Side-chain replacements in a nanobody against FlgN

The target is FlgN from Opitutaceae, possibly a single domain of it: MNNTATACEELLAALREELAGYGGVLALFDEQQTHLWNRDAARVAATAVAIDEMMQTVSRQRSVREAWVAGFARARQRPATSTLLDLLPLFPEDTQILLRALVTEISRLLRRVRRRARQNHQLLTRVCQLHHELLALVRPDSRADSTYSADGRLPAPAGSTLRIAG

The starting nanobody, numbered sequentially along its chain: QVQLVESGGGLVQAGGSLRLSCAASGFTLSDYYVWWYRQAPGKEREWVAAIYSGTGTTWYADSVKGRFTISRDNAKNTVYLQMNSLKPEDTAVYYCNVFRLGSGGSFEEYWGQGTQVTVSA

Folding the sequences together gives this model.
Amino acid sequence: MNNTATACEELLAALREELAGYGGVLALFDEQQTHLWNRDAARVAATAVAIDEMMQTVSRQRSVREAWVAGFARARQRPATSTLLDLLPLFPEDTQILLRALVTEISRLLRRVRRRARQNHQLLTRVCQLHHELLALVRPDSRADSTYSADGRLPAPAGSTLRIAG
Amino acid sequence: QVQLVESGGGLVQAGGSLRLSCAASGFTLSDYYVWWYRQAPGKEREWVAAIYSGTGTTWYADSVKGRFTISRDNAKNTVYLQMNSLKPEDTAVYYCNVFRLGSGGSFEEYWGQGTQVTVSA
């Protein structure tokens, strides 16, 4: 009888979980940035692991919501590739206002997560570069060019045959 | 303590006017979406109007467009529903519901207890 009402509640729950996940990732980026500025290498490494785990969780949550949207579209004779915004007219008008606000905020949070990931990677790279430059001044035989990747693995140092397995 | 309280309901003759208030305490409405719903006995809850307190943007159900006006007073932490040209069909308990997306992805929602509006023929 109230398939649309049940669908609304299911969609809102999925969007809420996804929103909370992106918020959690942003909080972890804030925490890691503090540890970087305090030069606390142990806590930087620990939060890098936590960020990776949270990013995997959020990716799964996003996939669940995308699968739900595709299933909802098929049940209403709409293309499985329909976006949530394409499907908005199928919901009650008060719900459309809410869903549009949620989609807008999810898009905004995702852009912030991507921006913070780029900024954090740049900061990690600069800190590692400065550290290696300082080591080179004190210990000339310790010249290595290393950076952190988005997945937390270190690339091989430039001009070196040493490989660090990810 | 967080509270959302409706007031301003009462008995009025058809053609009359009432102004409902939805007042918040324990939190600030300035970034909330505020919804008015109504429910008549034996009927399903019906959406009436909405406002986003941040910009003042408003929305209305077709059944009330031109008769009802939703507005905000952020200084008083209150949203109003001005109901003009009332009809017996507008008789219901009126509820406000508020919703905000928090900056960290948090989800905040509150409901009031309702205020009775009765429109006599």
């Amino acid at each position: 009888m109230n398939n649309t009402a049940t669908a609304c509640e299911e969609l809102l729950a999925a969007l809420r979980e996804e929103l909370a996940g992106y918020g959690g990732v942003l909080a972890l980026f804030d925490e890691q940035q503090t540890h970087l500025w305090n030069r606390d290498a142990a806590r930087v490494a620990a939060t890098a692991v936590a960020i990776d785990e949270m990013m995997q969780t959020v990716s799964r949550q996003r996939s669940v919501r995308e699968a739900w949207v595709a299933g909802f579209a098929r049940a209403r004779q709409r293309p499985a590739t329909s976006t949530l915004l394409d499907l908005l007219p199928l919901f009650p008008e008060d719900t459309q206002i809410l869903l549009r606000a949620l989609v807008t905020e999810i898009s905004r949070l995702l852009r912030r997560v991507r921006r913070r990931a780029r900024q954090n990677h740049q900061l990690l790279t600069r800190v590692c570069q400065l550290h290696h430059e300082l080591l080179a001044l004190v210990r000339p035989d310790s010249r290595a060019d290393s950076t952190y990747s988005a997945d937390g693995r270190l690339p091989a140092p430039a001009g070196s045959t040493l490989r660090i397995a990810g | 303590q967080v509270q959302l309280v409706e007031s301003g309901g009462g008995l009025v003759q058809a053609g009359g006017s009432l102004r409902l208030s939805c007042a918040a305490s324990g939190f600030t409405l300035s970034d909330y979406y505020v919804w008015w719903y109504r429910q008549a006995p034996g009927k399903e809850r019906e959406w009436v109007a909405a406002i986003y307190s941040g910009t003042g943007t408003t929305w209305y159900a077709d059944s009330v467009k031109g008769r009802f006006t939703i507005s905000r007073d952020n200084a008083k932490n209150t949203v109003y529903l001005q109901m003009n040209s009332l009809k017996p069909e507008d008789t219901a308990v009126y509820y406000c519901n508020v919703f905000r997306l928090g900056s960290g992805g948090s989800f905040e929602e509150y409901w009031g207890q309702g205020t009775q509006v009765t429109v006599s023929a």

All structures and all gains or losses in binding described here are computed predictions, unconfirmed by experiment.

1. The binder's W59, in CDR2, rests against the target's I97. Would W59Y be a step backward for this binder? Yes, predicted binding worsens, and the starting sequence remains the working design. The mutant cannot be placed reliably on the target, so its contacts are unknown. Tyrosine is still aromatic, but its smaller ring probably covers the nonpolar isoleucine less well than tryptophan does.

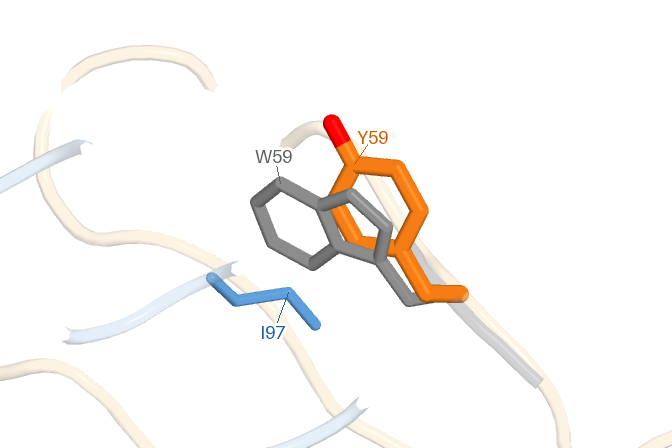
W59Y laid onto the earlier design's pose near target I97, with the old side chain gray, the new one orange and the target's residues blue. Here and below, any dashes link polar atoms that lie close in one sampled model; the text counts only contacts that most of the models share.

2. In CDR3, the binder's F107 lies against R16 and L102 of the target. Does F107L make for a better or a worse binder? A worse one, by prediction, with no dependable model of the complex, and the replacement is dropped. Leucine is hydrophobic too, so that property alone seems insufficient. A flat ring may fit alongside the arginine and leucine in a way that a branched side chain cannot.

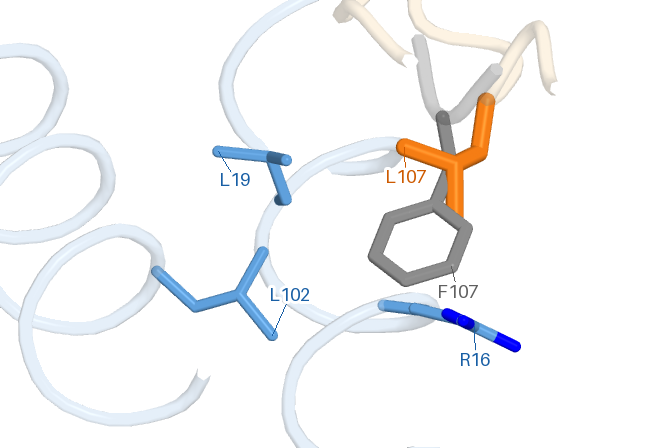
F107L with target residues R16, L19 and L102.

3. The binder's D31, in CDR1, has no consistent contact with the target. Is D31G better, worse or a tie? Worse, in the computed comparison, and it is not kept. How the mutant would sit on FlgN is uncertain, and the contacts do not explain the loss. Glycine might loosen the loop that carries the binder's Y33.

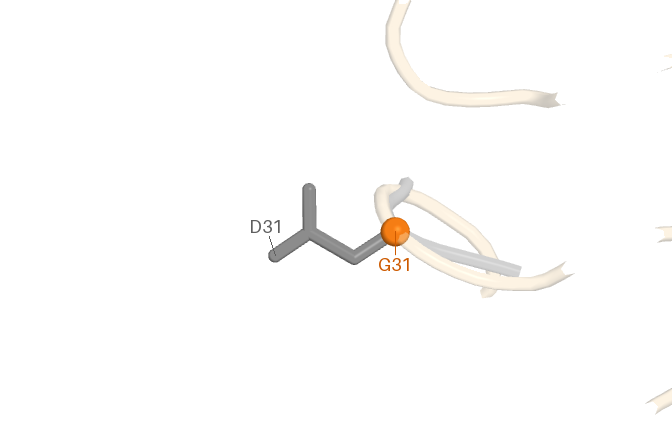
D31G laid onto the earlier design's pose, with no target residue near enough to draw.

4. The binder's Y33 in CDR1 covers target I97 and A101, while its L101 in CDR3 meets target L102 and E105. Is Y33H+L101S worse at binding than the working design? Yes, it is predicted to be worse, and neither replacement goes forward. No trustworthy binding arrangement emerges. Both changes put a smaller, more polar side chain against a largely nonpolar stretch of helix, but this mutant cannot show how much each matters.

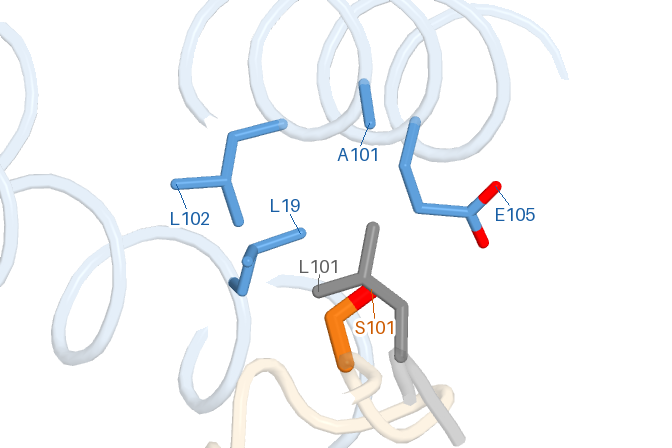
The L101S replacement laid onto the earlier design's pose, with target L19, A101, L102 and E105.

5. With the binder's L101 again starting beside target L102 and E105, would L101D alone change how well the nanobody binds? Yes, it is expected to bind more weakly, so leucine stays. The model finds no convincing position for the mutant. Losing leucine's nonpolar surface is a likely cause, and aspartate could add repulsion by bringing a negative charge close to the target's E105.

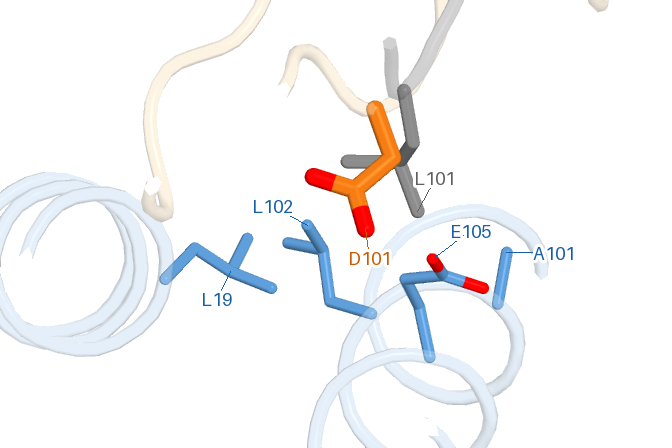
L101D laid onto the earlier design's pose, with target L19, A101, L102 and E105.

6. In the binder's CDR3, F99 sits against target L98, and G105 grazes target L19, A20 and L109. Would F99P+G105E set the binder back? Yes, modelled binding declines, the placement becomes unreliable, and the pair is discarded. Proline removes an aromatic ring and constrains the backbone, while glutamate adds bulk and charge next to nonpolar target residues. Either could be responsible, or both.

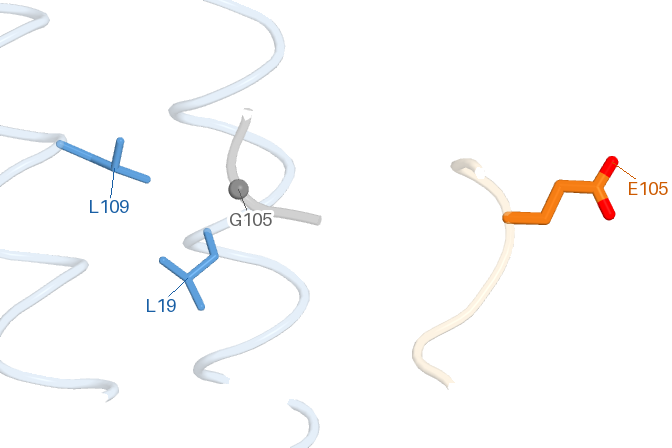
The G105E replacement laid onto the earlier design's pose, with target L19 and L109.

7. The binder's Y33 leans on I97 and A101 of the target. Does Y33H by itself give a better or a worse binder? The prediction is a worse binder, without a well-defined complex, so tyrosine remains. Histidine's smaller, more polar ring probably suits this hydrophobic patch less well. This replacement could therefore account for the loss in mutant 4, which leaves the effect of L101S alone unknown.

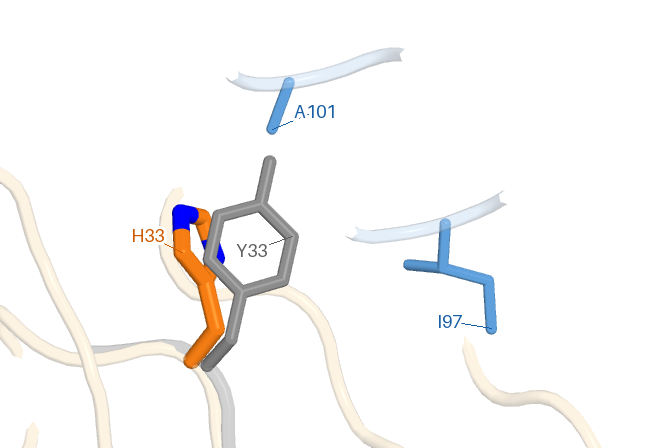
Y33H laid onto the earlier design's pose, with target I97 and A101.

8. The binder's A50 in CDR2 only brushes target I97, and its G102 in CDR3 makes similarly light contact with target E105. Does A50L+G102V come out better, worse or tied? Worse, as modelled, and the working design is unchanged. The mutant's contacts cannot be read with confidence. Light contact need not mean spare room: leucine may crowd the aromatic side chains around target I97, or valine may disfavor a loop shape that glycine allows.

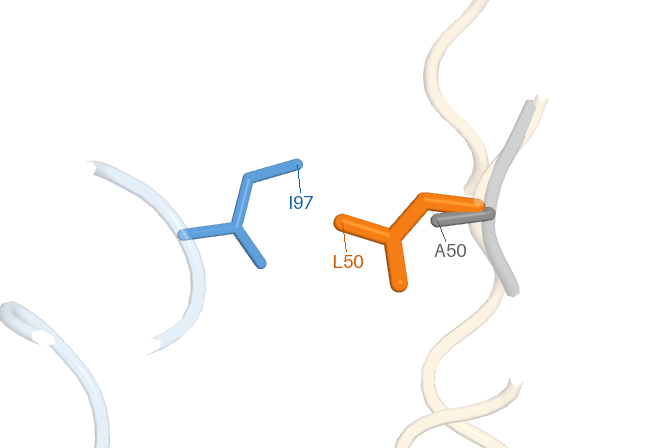
The A50L replacement laid onto the earlier design's pose, with target I97.

9. The ring of the binder's F107 is in contact with target R16 and L102. Is F107Y worse at binding than the working design? No, it is predicted to be better, and it becomes the new working design. Y107 keeps both contacts and adds a hydrogen bond to the target's R16. Together with mutant 2, this suggests that the site favors an aromatic ring, with tyrosine's hydroxyl offering a polar partner for the arginine.

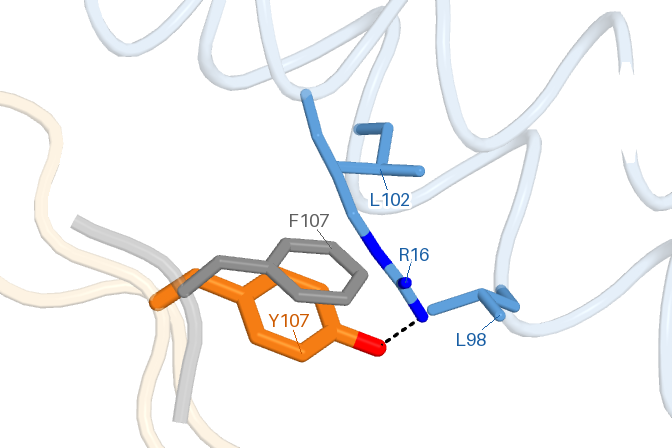
F107Y with target residues R16, L98 and L102.

10. In the binder's CDR3, G104 skims target G23 and S106 skims target L19. Would G104P+S106R bind any differently from the working design? Yes, more strongly by prediction, and both replacements join F107Y. P104 lightly touches target G23, L26, L109 and R112, whereas R106 has no lasting contact. Elsewhere, the binder's W35 gains a hydrogen bond to the backbone of target D94, its F99 reaches target L102, and its D62 no longer sits close to the like-charged target E93. The binder's L101, however, loses contact with target A101 and L102. Proline may stiffen the loop in a shape that seats the nanobody better, though this mutant alone cannot divide the credit.

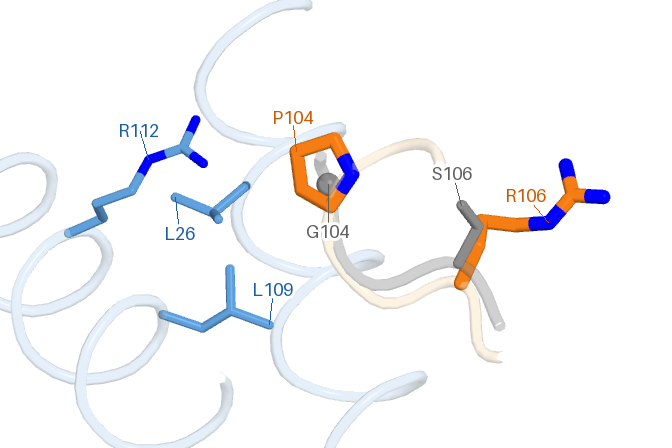
G104P+S106R with target residues L26, L109 and R112.

11. The binder's G54, in CDR2, makes no regular contact with FlgN. Would G54A be a step backward? No, it is a predicted step forward and is added to the working design. A54 does not engage the target either, although the binder's L101 regains its contact with target A101. Alanine may steady CDR2 by limiting backbone freedom, but the contacts offer no direct explanation.

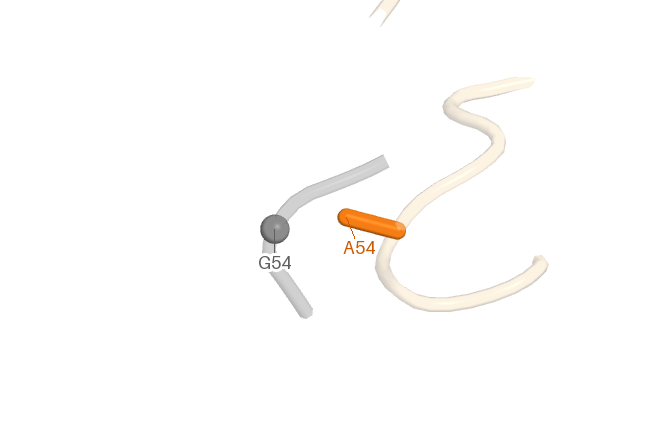
G54A, with no target residue close enough to be shown.

12. The binder's E108, in CDR3, also lacks a steady partner on the target. Does E108D produce a better or a worse binder? A better one, according to the calculation, and the working design takes it on. Aspartate keeps the negative charge on a shorter side chain and likewise forms no persistent target contact. The reason for the gain is not evident from the interface.

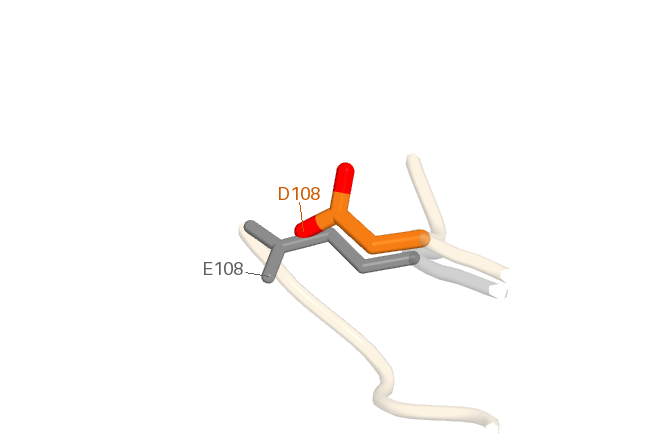
E108D, with no target residue within drawing range.

13. The binder's A50 lightly touches target I97, and its G105 now grazes target L19, A20, G23 and L109. Is A50P+G105L better, worse or a tie? Far worse in predicted binding, with no credible placement, and both replacements are rejected. Proline may distort the strand leading into CDR2, and leucine may not fit where the CDR3 backbone runs close to the target helix. Mutants 6 and 8 also altered these small residues, but always alongside another change, so neither position can be singled out.

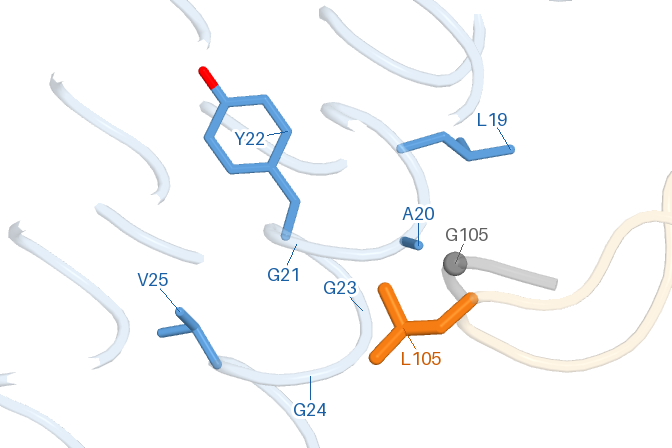
The G105L replacement laid onto the earlier design's pose, with target residues L19 through V25.

14. The binder's R106 has no stable contact with the target. Is R106S, which restores the original serine, worse at binding than the working design? No, the two are predicted to be comparable, and the working design keeps R106. Serine again makes slight contact with target L19. Since the arginine appears dispensable here, G104P is the likelier source of the gain in mutant 10.

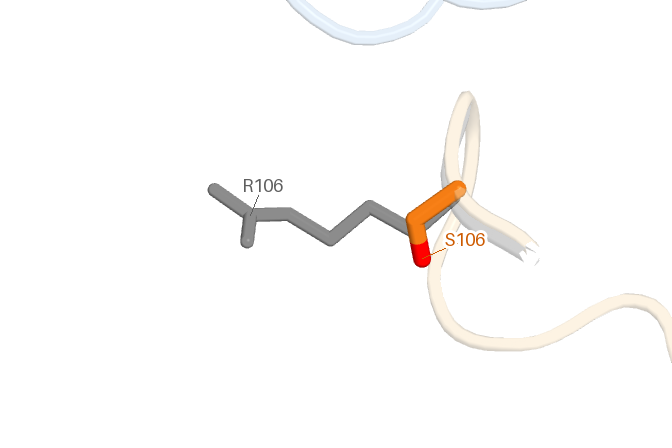
R106S, with no target residue near enough to appear.

15. The binder's F99 rests on target L98, and its L101 lies against target A101 and E105. Would F99S+L101R change how well the nanobody binds? Yes, it is expected to bind far more weakly, and the working design stands. No reliable complex is obtained. Arginine could in principle pair with target E105, but the mutant gives up two hydrophobic side chains at the center of the interface, which probably outweighs any such attraction. Their separate effects are not resolved.

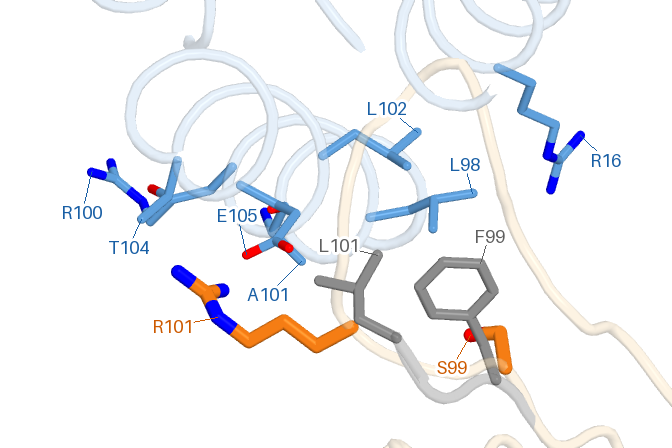
F99S+L101R laid onto the earlier design's pose, with target residues including R16, L98, A101, L102 and E105.

The best design overall is mutant 12, which carries G54A+G104P+S106R+F107Y+E108D. It is predicted to bind far better than the starting nanobody, and its interface is modelled with confidence.

Its sequence is: QVQLVESGGGLVQAGGSLRLSCAASGFTLSDYYVWWYRQAPGKEREWVAAIYSATGTTWYADSVKGRFTISRDNAKNTVYLQMNSLKPEDTAVYYCNVFRLGSPGRYDEYWGQGTQVTVSA

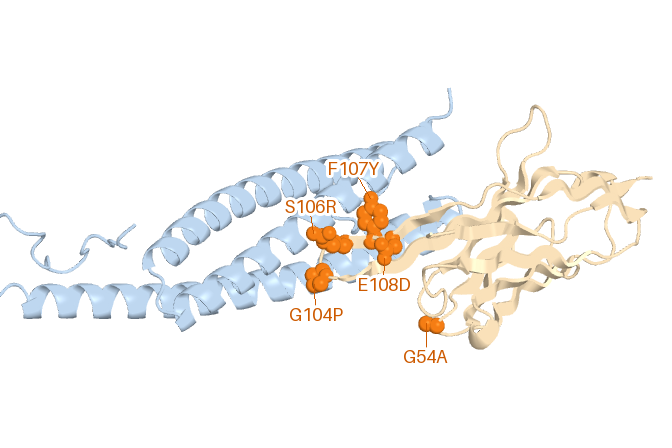
The whole final complex, with the target pale blue, the binder pale orange and the side chains that differ from the start as orange spheres.

What does FlgN want from a binder? The predictions favor large nonpolar side chains over the helical patch formed by target I97, L98 and A101. The binder's Y33, W35 and W59 cover target I97, its W35 and F99 cover target L98, and its Y33 and L101 meet target A101, with L101 also reaching target E105. At the acidic end of this patch, the binder's Y37 hydrogen-bonds to target D94, its W35 bonds to that residue's backbone, and its W47 lies against target E93 and D94.

Beside target R16, the predictions favor an aromatic ring at binder position 107, with tyrosine preferred. In the final model, Y107 still rests on that arginine, although the earlier hydrogen bond is no longer evident, and the binder's E109 forms a salt bridge with it. Proline appears to suit binder position 104, position 106 accepts serine or arginine, and A54 and D108 improve predicted binding without steady target contact.

The predictions argue against smaller side chains at binder positions 33, 59 and 107, aspartate at 101 and glycine at 31. On the weaker evidence of paired replacements, they also favor keeping the binder's F99 and avoiding added bulk at its A50, G102 and G105.